# A nanobody interface with a bacterial DUF2288 domain-containing protein

The starting design is a 125-residue nanobody (VHH) modelled against a bacterial DUF2288 domain-containing protein, where it lies along an N-terminal helix and the strand that follows. All structures and outcomes described here are computed predictions, and none has been tested experimentally.

Target sequence: MPDLRAELIANLDESEWEWLIPHVKRDAVILVTPKLNLLDVGIAIAGDKISEVQQWIDQQLLAKPSTVQLGEWNANPNKRFSTLIIQPYVLIQEIPTTSE

Starting design: DVQLVESGGGLVQPGGSLRLSCAASGFTIRDYTMGWFRQAPGKEREFIGAIIRGTGKTYYADSEQGRFTISRDNSKNTLYLQMNSLRPEDTAVYYCAKQVVERRGGIVVSGKLYWGQGTLVTVSS

Structure prediction before any mutation:
């Protein structure tokens, strides 16, 4: 069996908002709260842990970016995010701007 | 050429501490997600933790529960694994790993890991 964690770590990355815009347009972006471990969320989604994922959605820990957020990020397309691709989704997590 | 050389392994008593190093050459470690794994004899390779390129956010496997800490020193191009409260079941070959990715438009389209050769840690009881 493939090692799921190794596969996901190989796809764990950092990217700029500019490159994420096309994926927002195809409705594929999931915003992950800084309170959650991005890798753990990716494992749960890839492993079809439906109850756990639904609980996070109900608690607003996973969400689509809001219209306000999109406006802010479109104005600063160099803003960086942690990214994890779980096809067809792109999971993203904000990175504090002070480290840029 | 890309090279990862782990060091710092050896014999340590239960309850002891050990710091492993992973010296990288041929690339800048800050620019890639890096990870630590281990493999005990007769067992599957086990994820320990990872550090994301750039900002250096860390992720750990649940089983480690704060005993192990990943850090990097960008000036020495070296990744570290600090291991505390070692137990005999921590006996394994420890590997560092480098993300190998192909990006299209700043998004990963292909990802895999390049593995170091490993360093043996033996915790004798």
């Amino acid at each position: 069996m493939p090692d799921l964690r190794a596969e996901l770590i190989a796809n764990l990355d950092e990217s700029e908002w500019e490159w994420l815009i096309p994926h927002v347009k195809r409705d594929a972006v999931i915003l992950v709260t800084p309170k959650l471990n991005l890798l753990d969320v990716g494992i749960a989604i890839a492993g079809d842990k439906i109850s756990e994922v639904q609980q996070w959605i109900d608690q607003q820990l996973l969400a689509k970016p809001s219209t306000v957020q999109l406006g802010e990020w479109n104005a600063n397309p160099n803003k960086r995010f942690s990214t994890l691709i779980i096809q067809p989704y792109v999971l993203i997590q904000e990175i504090p701007t002070t480290s840029e | 050429d890309v090279q990862l050389v782990e060091s710092g392994g050896g014999l340590v008593q239960p309850g002891g501490s050990l710091r492993l190093s992973c010296a990288a050459s041929g690339f800048t470690i800050r620019d890639y997600t890096m990870g630590w794994f281990r493999q005990a004899p007769g067992k599957e390779r086990e994820f320990i933790g990872a550090i994301i390129r750039g900002t250096g956010k860390t992720y750990y496997a649940d089983s480690e529960q704060g005993r192990f800490t990943i850090s990097r020193d960008n000036s020495k191009n070296t990744l570290y694994l600090q291991m505390n409260s070692l137990r005999p079941e921590d006996t394994a070959v420890y590997y560092c790993a480098k993300q190998v990715v192909e990006r299209r438009g700043g998004i990963v389209v292909s990802g895999k890991l390049y593995w170091g050769q490993g360093t043996l840690v033996t915790v004798s009881s």

Numbering is sequential along each chain and follows no antibody scheme. Binder Phe37, Phe47, Ala50 and Leu113 cover the target helix from Arg5 to Ala10. Binder Thr33 and Gln99 hydrogen-bond to the backbone of target Leu12, while binder Arg53 and Arg103 form salt bridges with target Asp13. Each mutation is made on the running best and carried forward only if it improves predicted binding.

## CDR2 and CDR3 along the target's strands

The first design carries Q99Y in CDR3, where the glutamine rests against target Ala10 and hydrogen-bonds to the backbone of Ala10 and Leu12. The predicted effect on binding is strongly detrimental. The variant cannot be placed reliably on the target, probably because a bulky ring cannot reproduce the amide's close fit to the backbone.

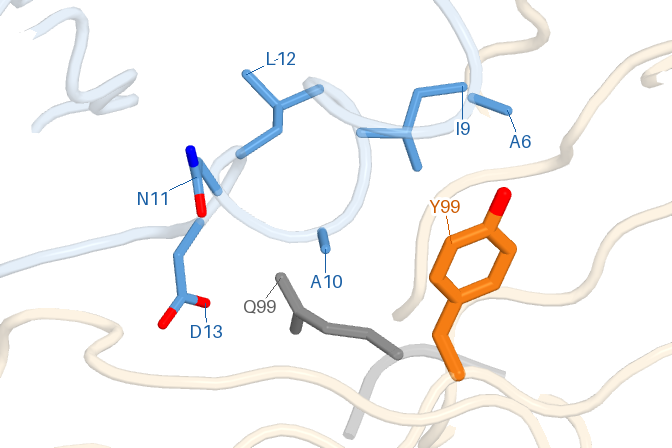
Q99Y beside target Ala10, Asn11 and Leu12, with the old side chain in gray, the new one in orange and target residues in blue. Each close-up shows one of several predicted models, with close polar atoms joined by dashes; the text follows the consensus of the predictions, so the two can differ.

K57V replaces a CDR2 lysine that only grazes target Gln93. With this mutation, predicted affinity rises, and the design becomes the running best. The valine packs against target Ile95, suggesting that a short hydrophobic side chain suits this spot better than a long, charged one.

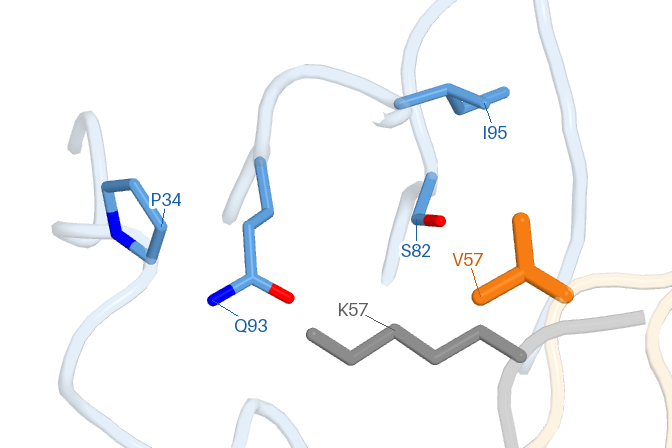
K57V with target Ser82, Gln93 and Ile95.

R103H alters the CDR3 arginine that pairs with target Asp13. In this variant, predicted recognition of the target is poorer than in the running best. Histidine makes no lasting target contact, plausibly because it is shorter and mostly uncharged at neutral pH.

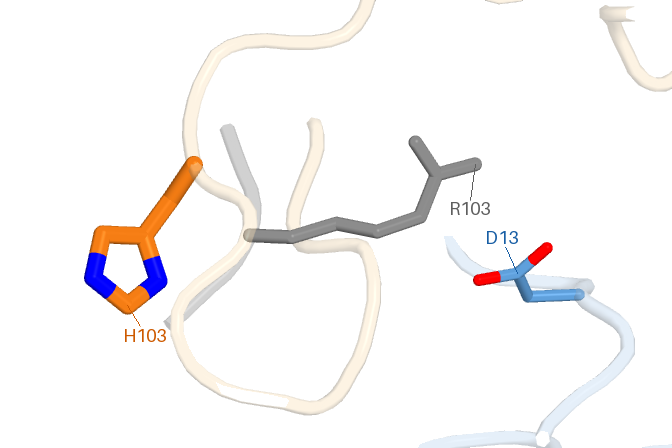
R103H with target Asp13.

V109I enlarges a CDR3 valine that has no persistent contact with the target. Predicted affinity is retained from the running best, which keeps its valine. Isoleucine also stays clear of the target, so its extra carbon presumably has nothing to engage.

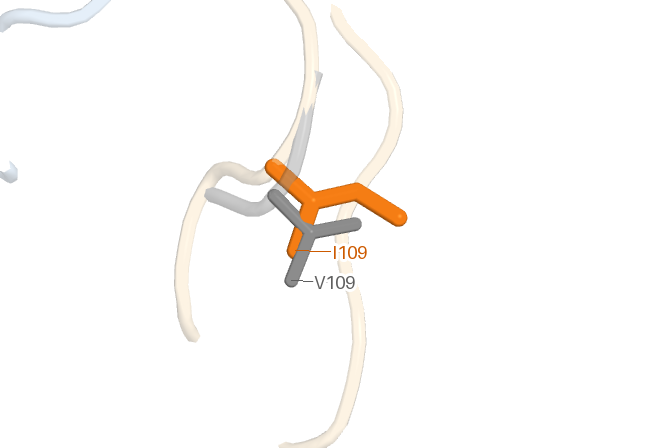
V109I, with no target residue near enough to be drawn.

R53K changes a CDR2 arginine that forms a salt bridge with target Asp13, hydrogen-bonds to the Glu14 backbone and lies near the like charge of target Arg80. The computed effect on binding is detrimental. Lysine keeps the salt bridge and rests against Glu14, but the backbone bond disappears, as does the contact of binder Tyr59 with target Leu39. Positive charge alone appears insufficient here.

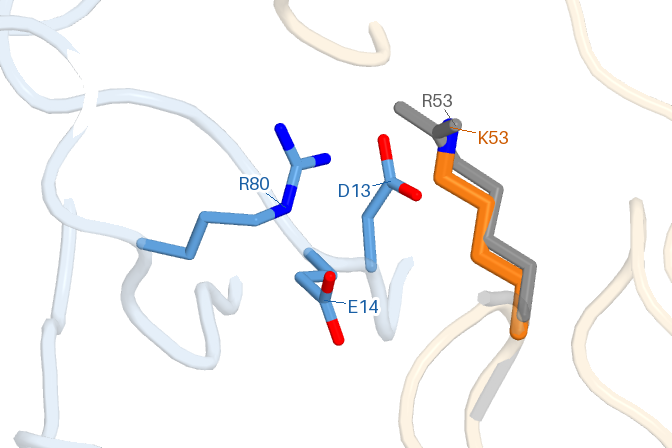
R53K with target Asp13, Glu14 and Arg80.

R53H replaces the same arginine, with its links to target Asp13 and the Glu14 backbone. With the binder modified this way, predicted affinity falls. Histidine hydrogen-bonds to Asp13 and touches Glu14 without bonding to its backbone. Both replacements lose that bond, suggesting that arginine's broad guanidinium group is useful because it can engage carboxylate and backbone together.

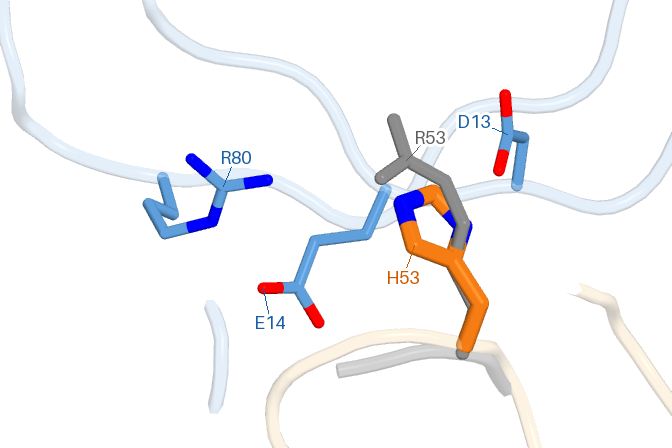
R53H with target Asp13, Glu14 and Arg80.

## Packing around target Leu12 and Ile85

Y59L replaces a CDR2 tyrosine that contacts target Leu12, Leu38 and Leu39 and, in the running best, hydrogen-bonds to target Ser82 and Gln93. In this variant, predicted recognition improves, and Y59L is carried forward with K57V. Leucine keeps only the Leu12 contact. Elsewhere, the backbone of binder Gly111 gains a hydrogen bond to target Asn11, while binder Ala50 and Gly106 lose their contacts with target Ile9 and Ser15, respectively. These changes do not readily explain the gain.

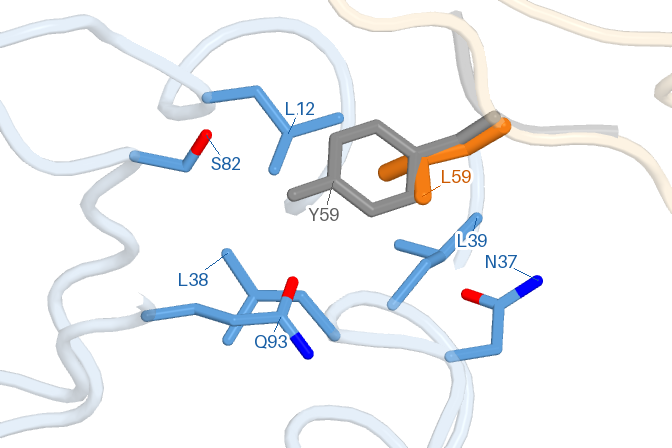
Y59L with target Leu12, Leu38, Leu39, Ser82 and Gln93.

V108I extends a CDR3 valine lying against target Asn11 and Asp13. Predicted affinity improves over the running best, and V108I joins the retained mutations. Isoleucine has the same partners and may fill the space between them more completely. Binder Ala50 regains target Ile9 as binder Phe37 loses it, and the bond from binder Gly111 to target Asn11 disappears, so that bond seems dispensable.

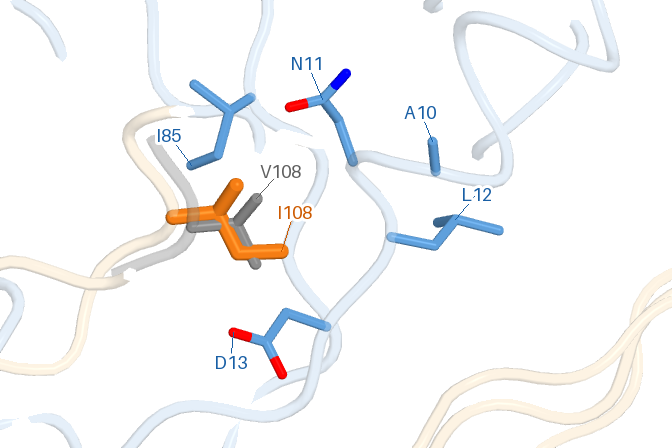
V108I with target Asn11, Asp13 and Ile85.

I107L changes the neighboring CDR3 isoleucine, which sits against target Trp19 and Ile85. The predicted effect on binding is neutral, and isoleucine stays. Leucine contacts target Leu20, His23, Ile85 and Val90, suggesting that this largely hydrophobic patch accepts either shape.

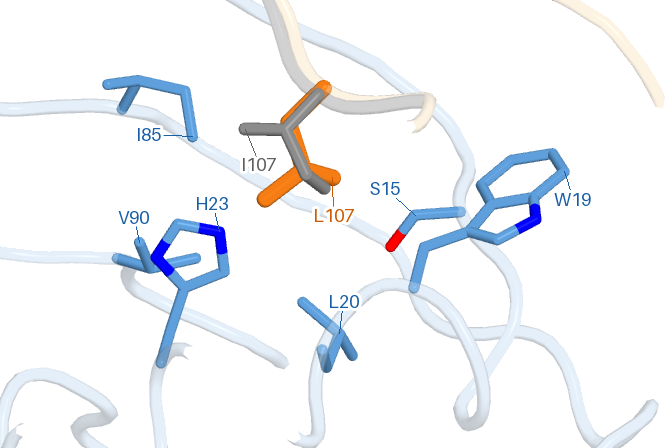
I107L with target Trp19, Leu20, His23, Ile85 and Val90.

## The target surface from Ala10 to Glu14

K112Q removes the charge from a CDR3 lysine that only brushes target Ala10. With this mutation, predicted affinity holds steady, and the running best is unchanged. Glutamine is just as peripheral, so the charge probably contributes little.

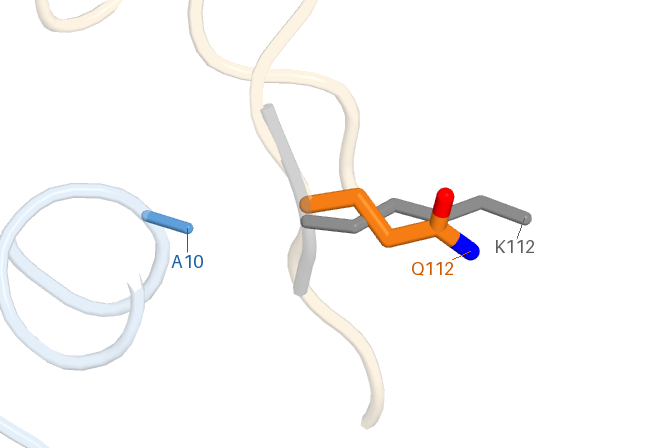
K112Q with target Ala10.

Q99Y is next made on the background of K57V, Y59L and V108I, where the glutamine still bonds to the backbone of target Ala10 and Leu12. Predicted recognition is far poorer than in the running best. Again no dependable binding arrangement emerges, suggesting that gains elsewhere cannot compensate for a tyrosine here.

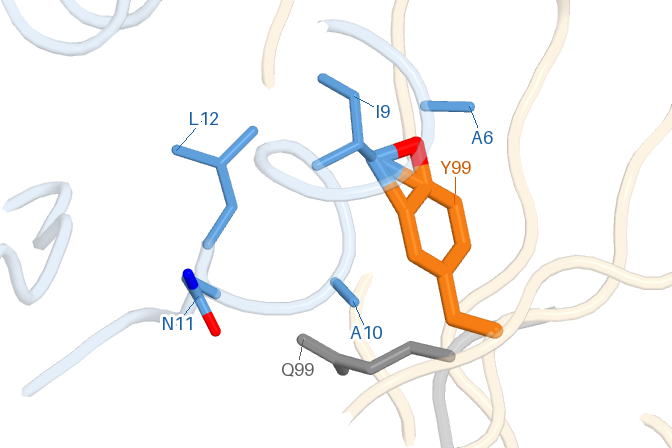
Q99Y with target Ile9, Ala10 and Leu12.

I52Y puts an aromatic ring in place of a CDR2 isoleucine seated on target Leu12 and Asp13. Predicted affinity is greatly diminished versus the running best. Tyrosine keeps those partners and reaches target Glu14 and Ser82, and the binder framework gains contacts with target Pro2 and Ile9. However, binder Thr33 loses its hydrogen bond to target Leu12, the binder Thr55 backbone loses its bond to target Glu14, and binder Ala50 leaves Ile9. The larger ring probably pushes the loops out of position.

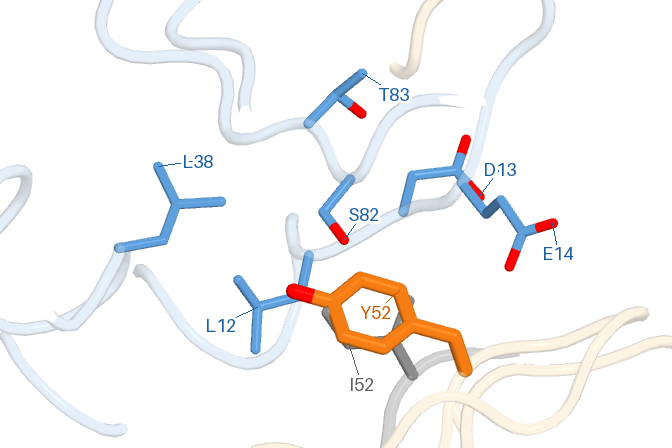
I52Y with target Leu12, Asp13, Glu14 and Ser82.

G54R adds a long, positive side chain at a CDR2 glycine that scarcely meets target Glu14. The computed effect on binding is neutral, so glycine remains. The new arginine hardly engages Glu14 either. Instead, binder Arg53 gains a salt bridge to Glu14 and is no longer close to target Arg80, while binder Thr55 loses its hydrogen bonds to Glu14. These changes may offset one another.

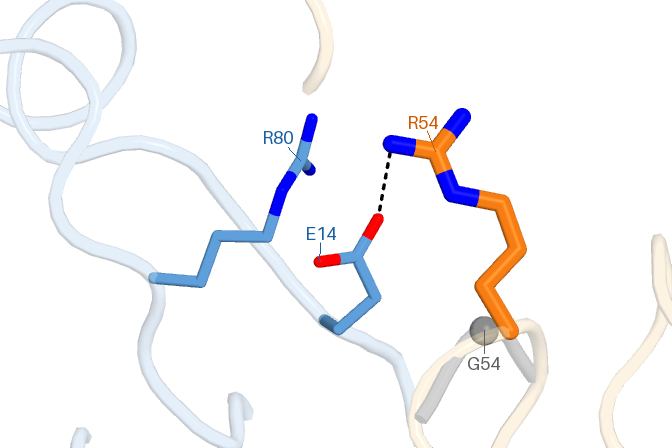
G54R with target Glu14 and Arg80.

T55V replaces a CDR2 threonine that lies against target Glu14 and hydrogen-bonds to it through both backbone and side chain. With the binder so modified, predicted affinity holds steady, and threonine is kept. Valine preserves the backbone bond and packing and also reaches target Ile95, which may compensate for the missing hydroxyl.

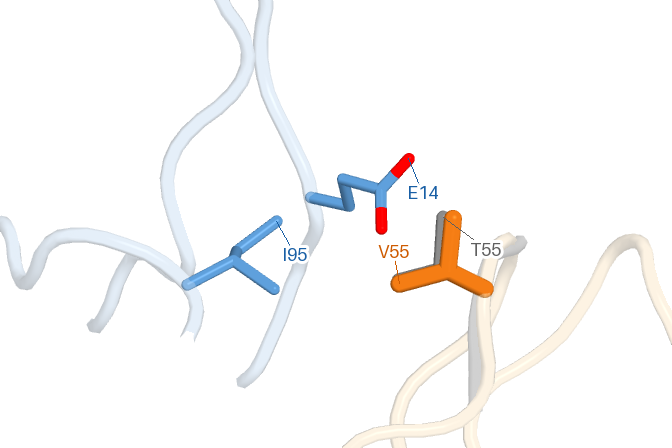
T55V with target Glu14 and Ile95.

K112D reverses the charge of the CDR3 lysine at the edge of target Ala10. In this variant, predicted recognition is about equal to that of the running best, which keeps lysine. Aspartate likewise only skims Ala10, consistent with a position where charge matters little.

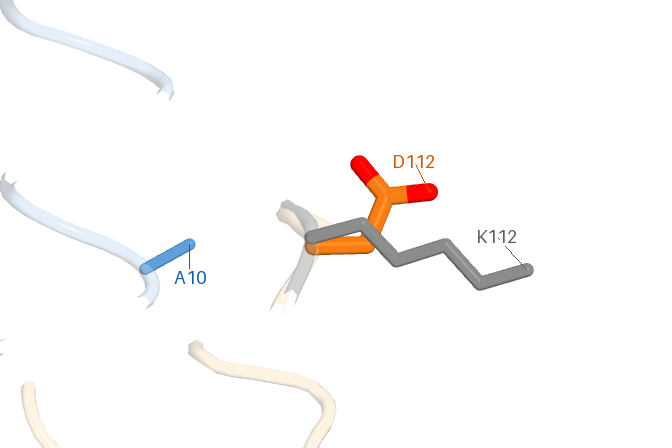
K112D with target Ala10.

G111F places a large ring on a CDR3 glycine in light contact with target Ala10 and Asn11. Predicted affinity is sharply diminished versus the running best. The modelled complex is too uncertain to assign contacts. There may be no room for the ring, or the loop may need a backbone conformation that favors glycine.

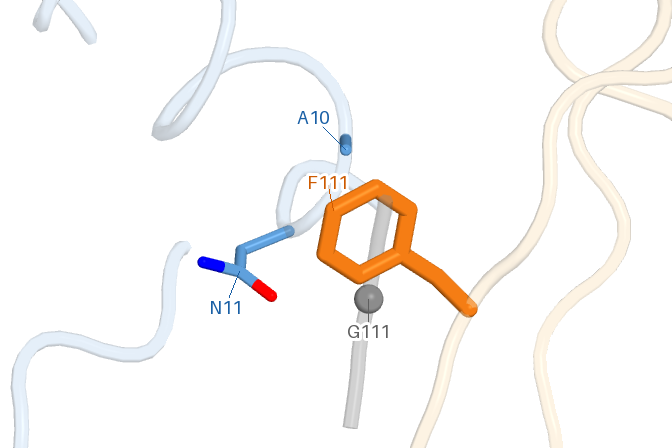
G111F with target Ala10 and Asn11.

T55I substitutes a larger hydrophobic residue for the CDR2 threonine bonded to target Glu14. The predicted effect on binding is neutral, and the mutation is not kept. Like valine, isoleucine retains the backbone bond and contacts target Glu14 and Ile95, again suggesting that the hydroxyl is replaceable.

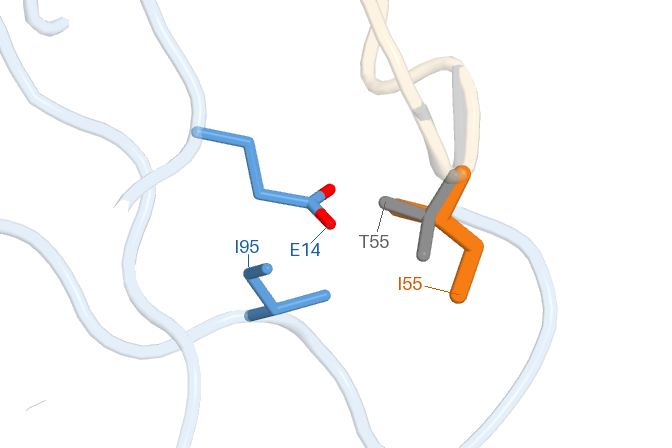
T55I with target Glu14 and Ile95.

I108F enlarges the CDR3 isoleucine that rests on target Asn11 and Asp13. With this mutation, predicted affinity falls steeply. Phenylalanine loses those contacts and only grazes target Ile85, although binder Gly111 regains its backbone bond to Asn11. The site seems to accommodate the small step from valine to isoleucine, but not a rigid aromatic ring.

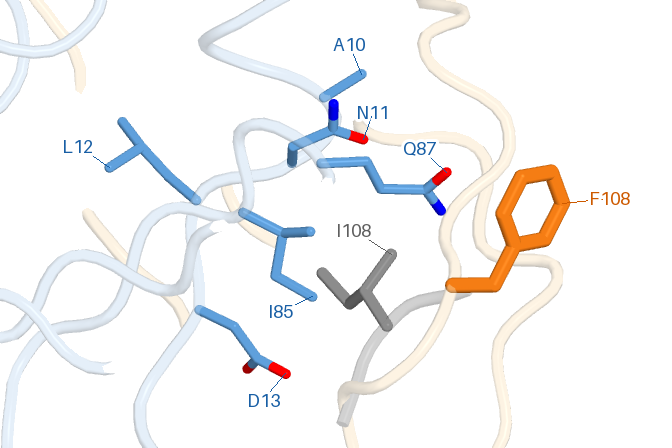
I108F with target Asn11, Asp13 and Ile85.

## The whole interface

The best design overall combines K57V, Y59L and V108I. It is predicted to bind far better than the starting design, and its interface is modelled with confidence.

Final design: DVQLVESGGGLVQPGGSLRLSCAASGFTIRDYTMGWFRQAPGKEREFIGAIIRGTGVTLYADSEQGRFTISRDNSKNTLYLQMNSLRPEDTAVYYCAKQVVERRGGIIVSGKLYWGQGTLVTVSS

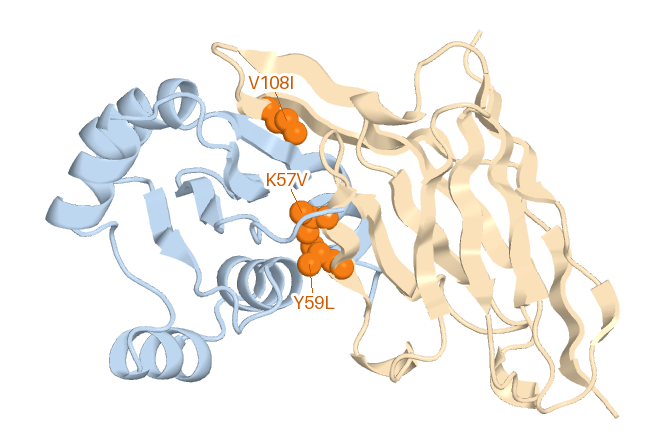
The final complex, with the target in pale blue, the binder in pale orange and the side chains that differ from the start as orange spheres.

The predictions favor a binder that matches the polar groups of the target from Ala10 to Glu14. Binder Gln99 supplies an amide for the target backbone, and binder Arg53 and Arg103 pair with target Asp13. Histidine is a poorer substitute for either arginine, as is lysine at position 53. Binder Thr33 bonds to the strand, and binder Phe37, Phe47, Ala50, Leu113 and Trp115 cover the helix, although no mutation tests these positions.

Around this polar core, the predictions favor aliphatic binder side chains: isoleucine at 52 and 108, valine at 57, leucine at 59, and isoleucine or leucine at 107. Binder positions 54, 55, 109 and 112 tolerate the substitutions examined without benefiting from them. The changes most clearly to avoid are aromatic rings at binder positions 52, 99, 108 and 111, where the loops approach the target closely and the rings examined sharply weaken predicted binding.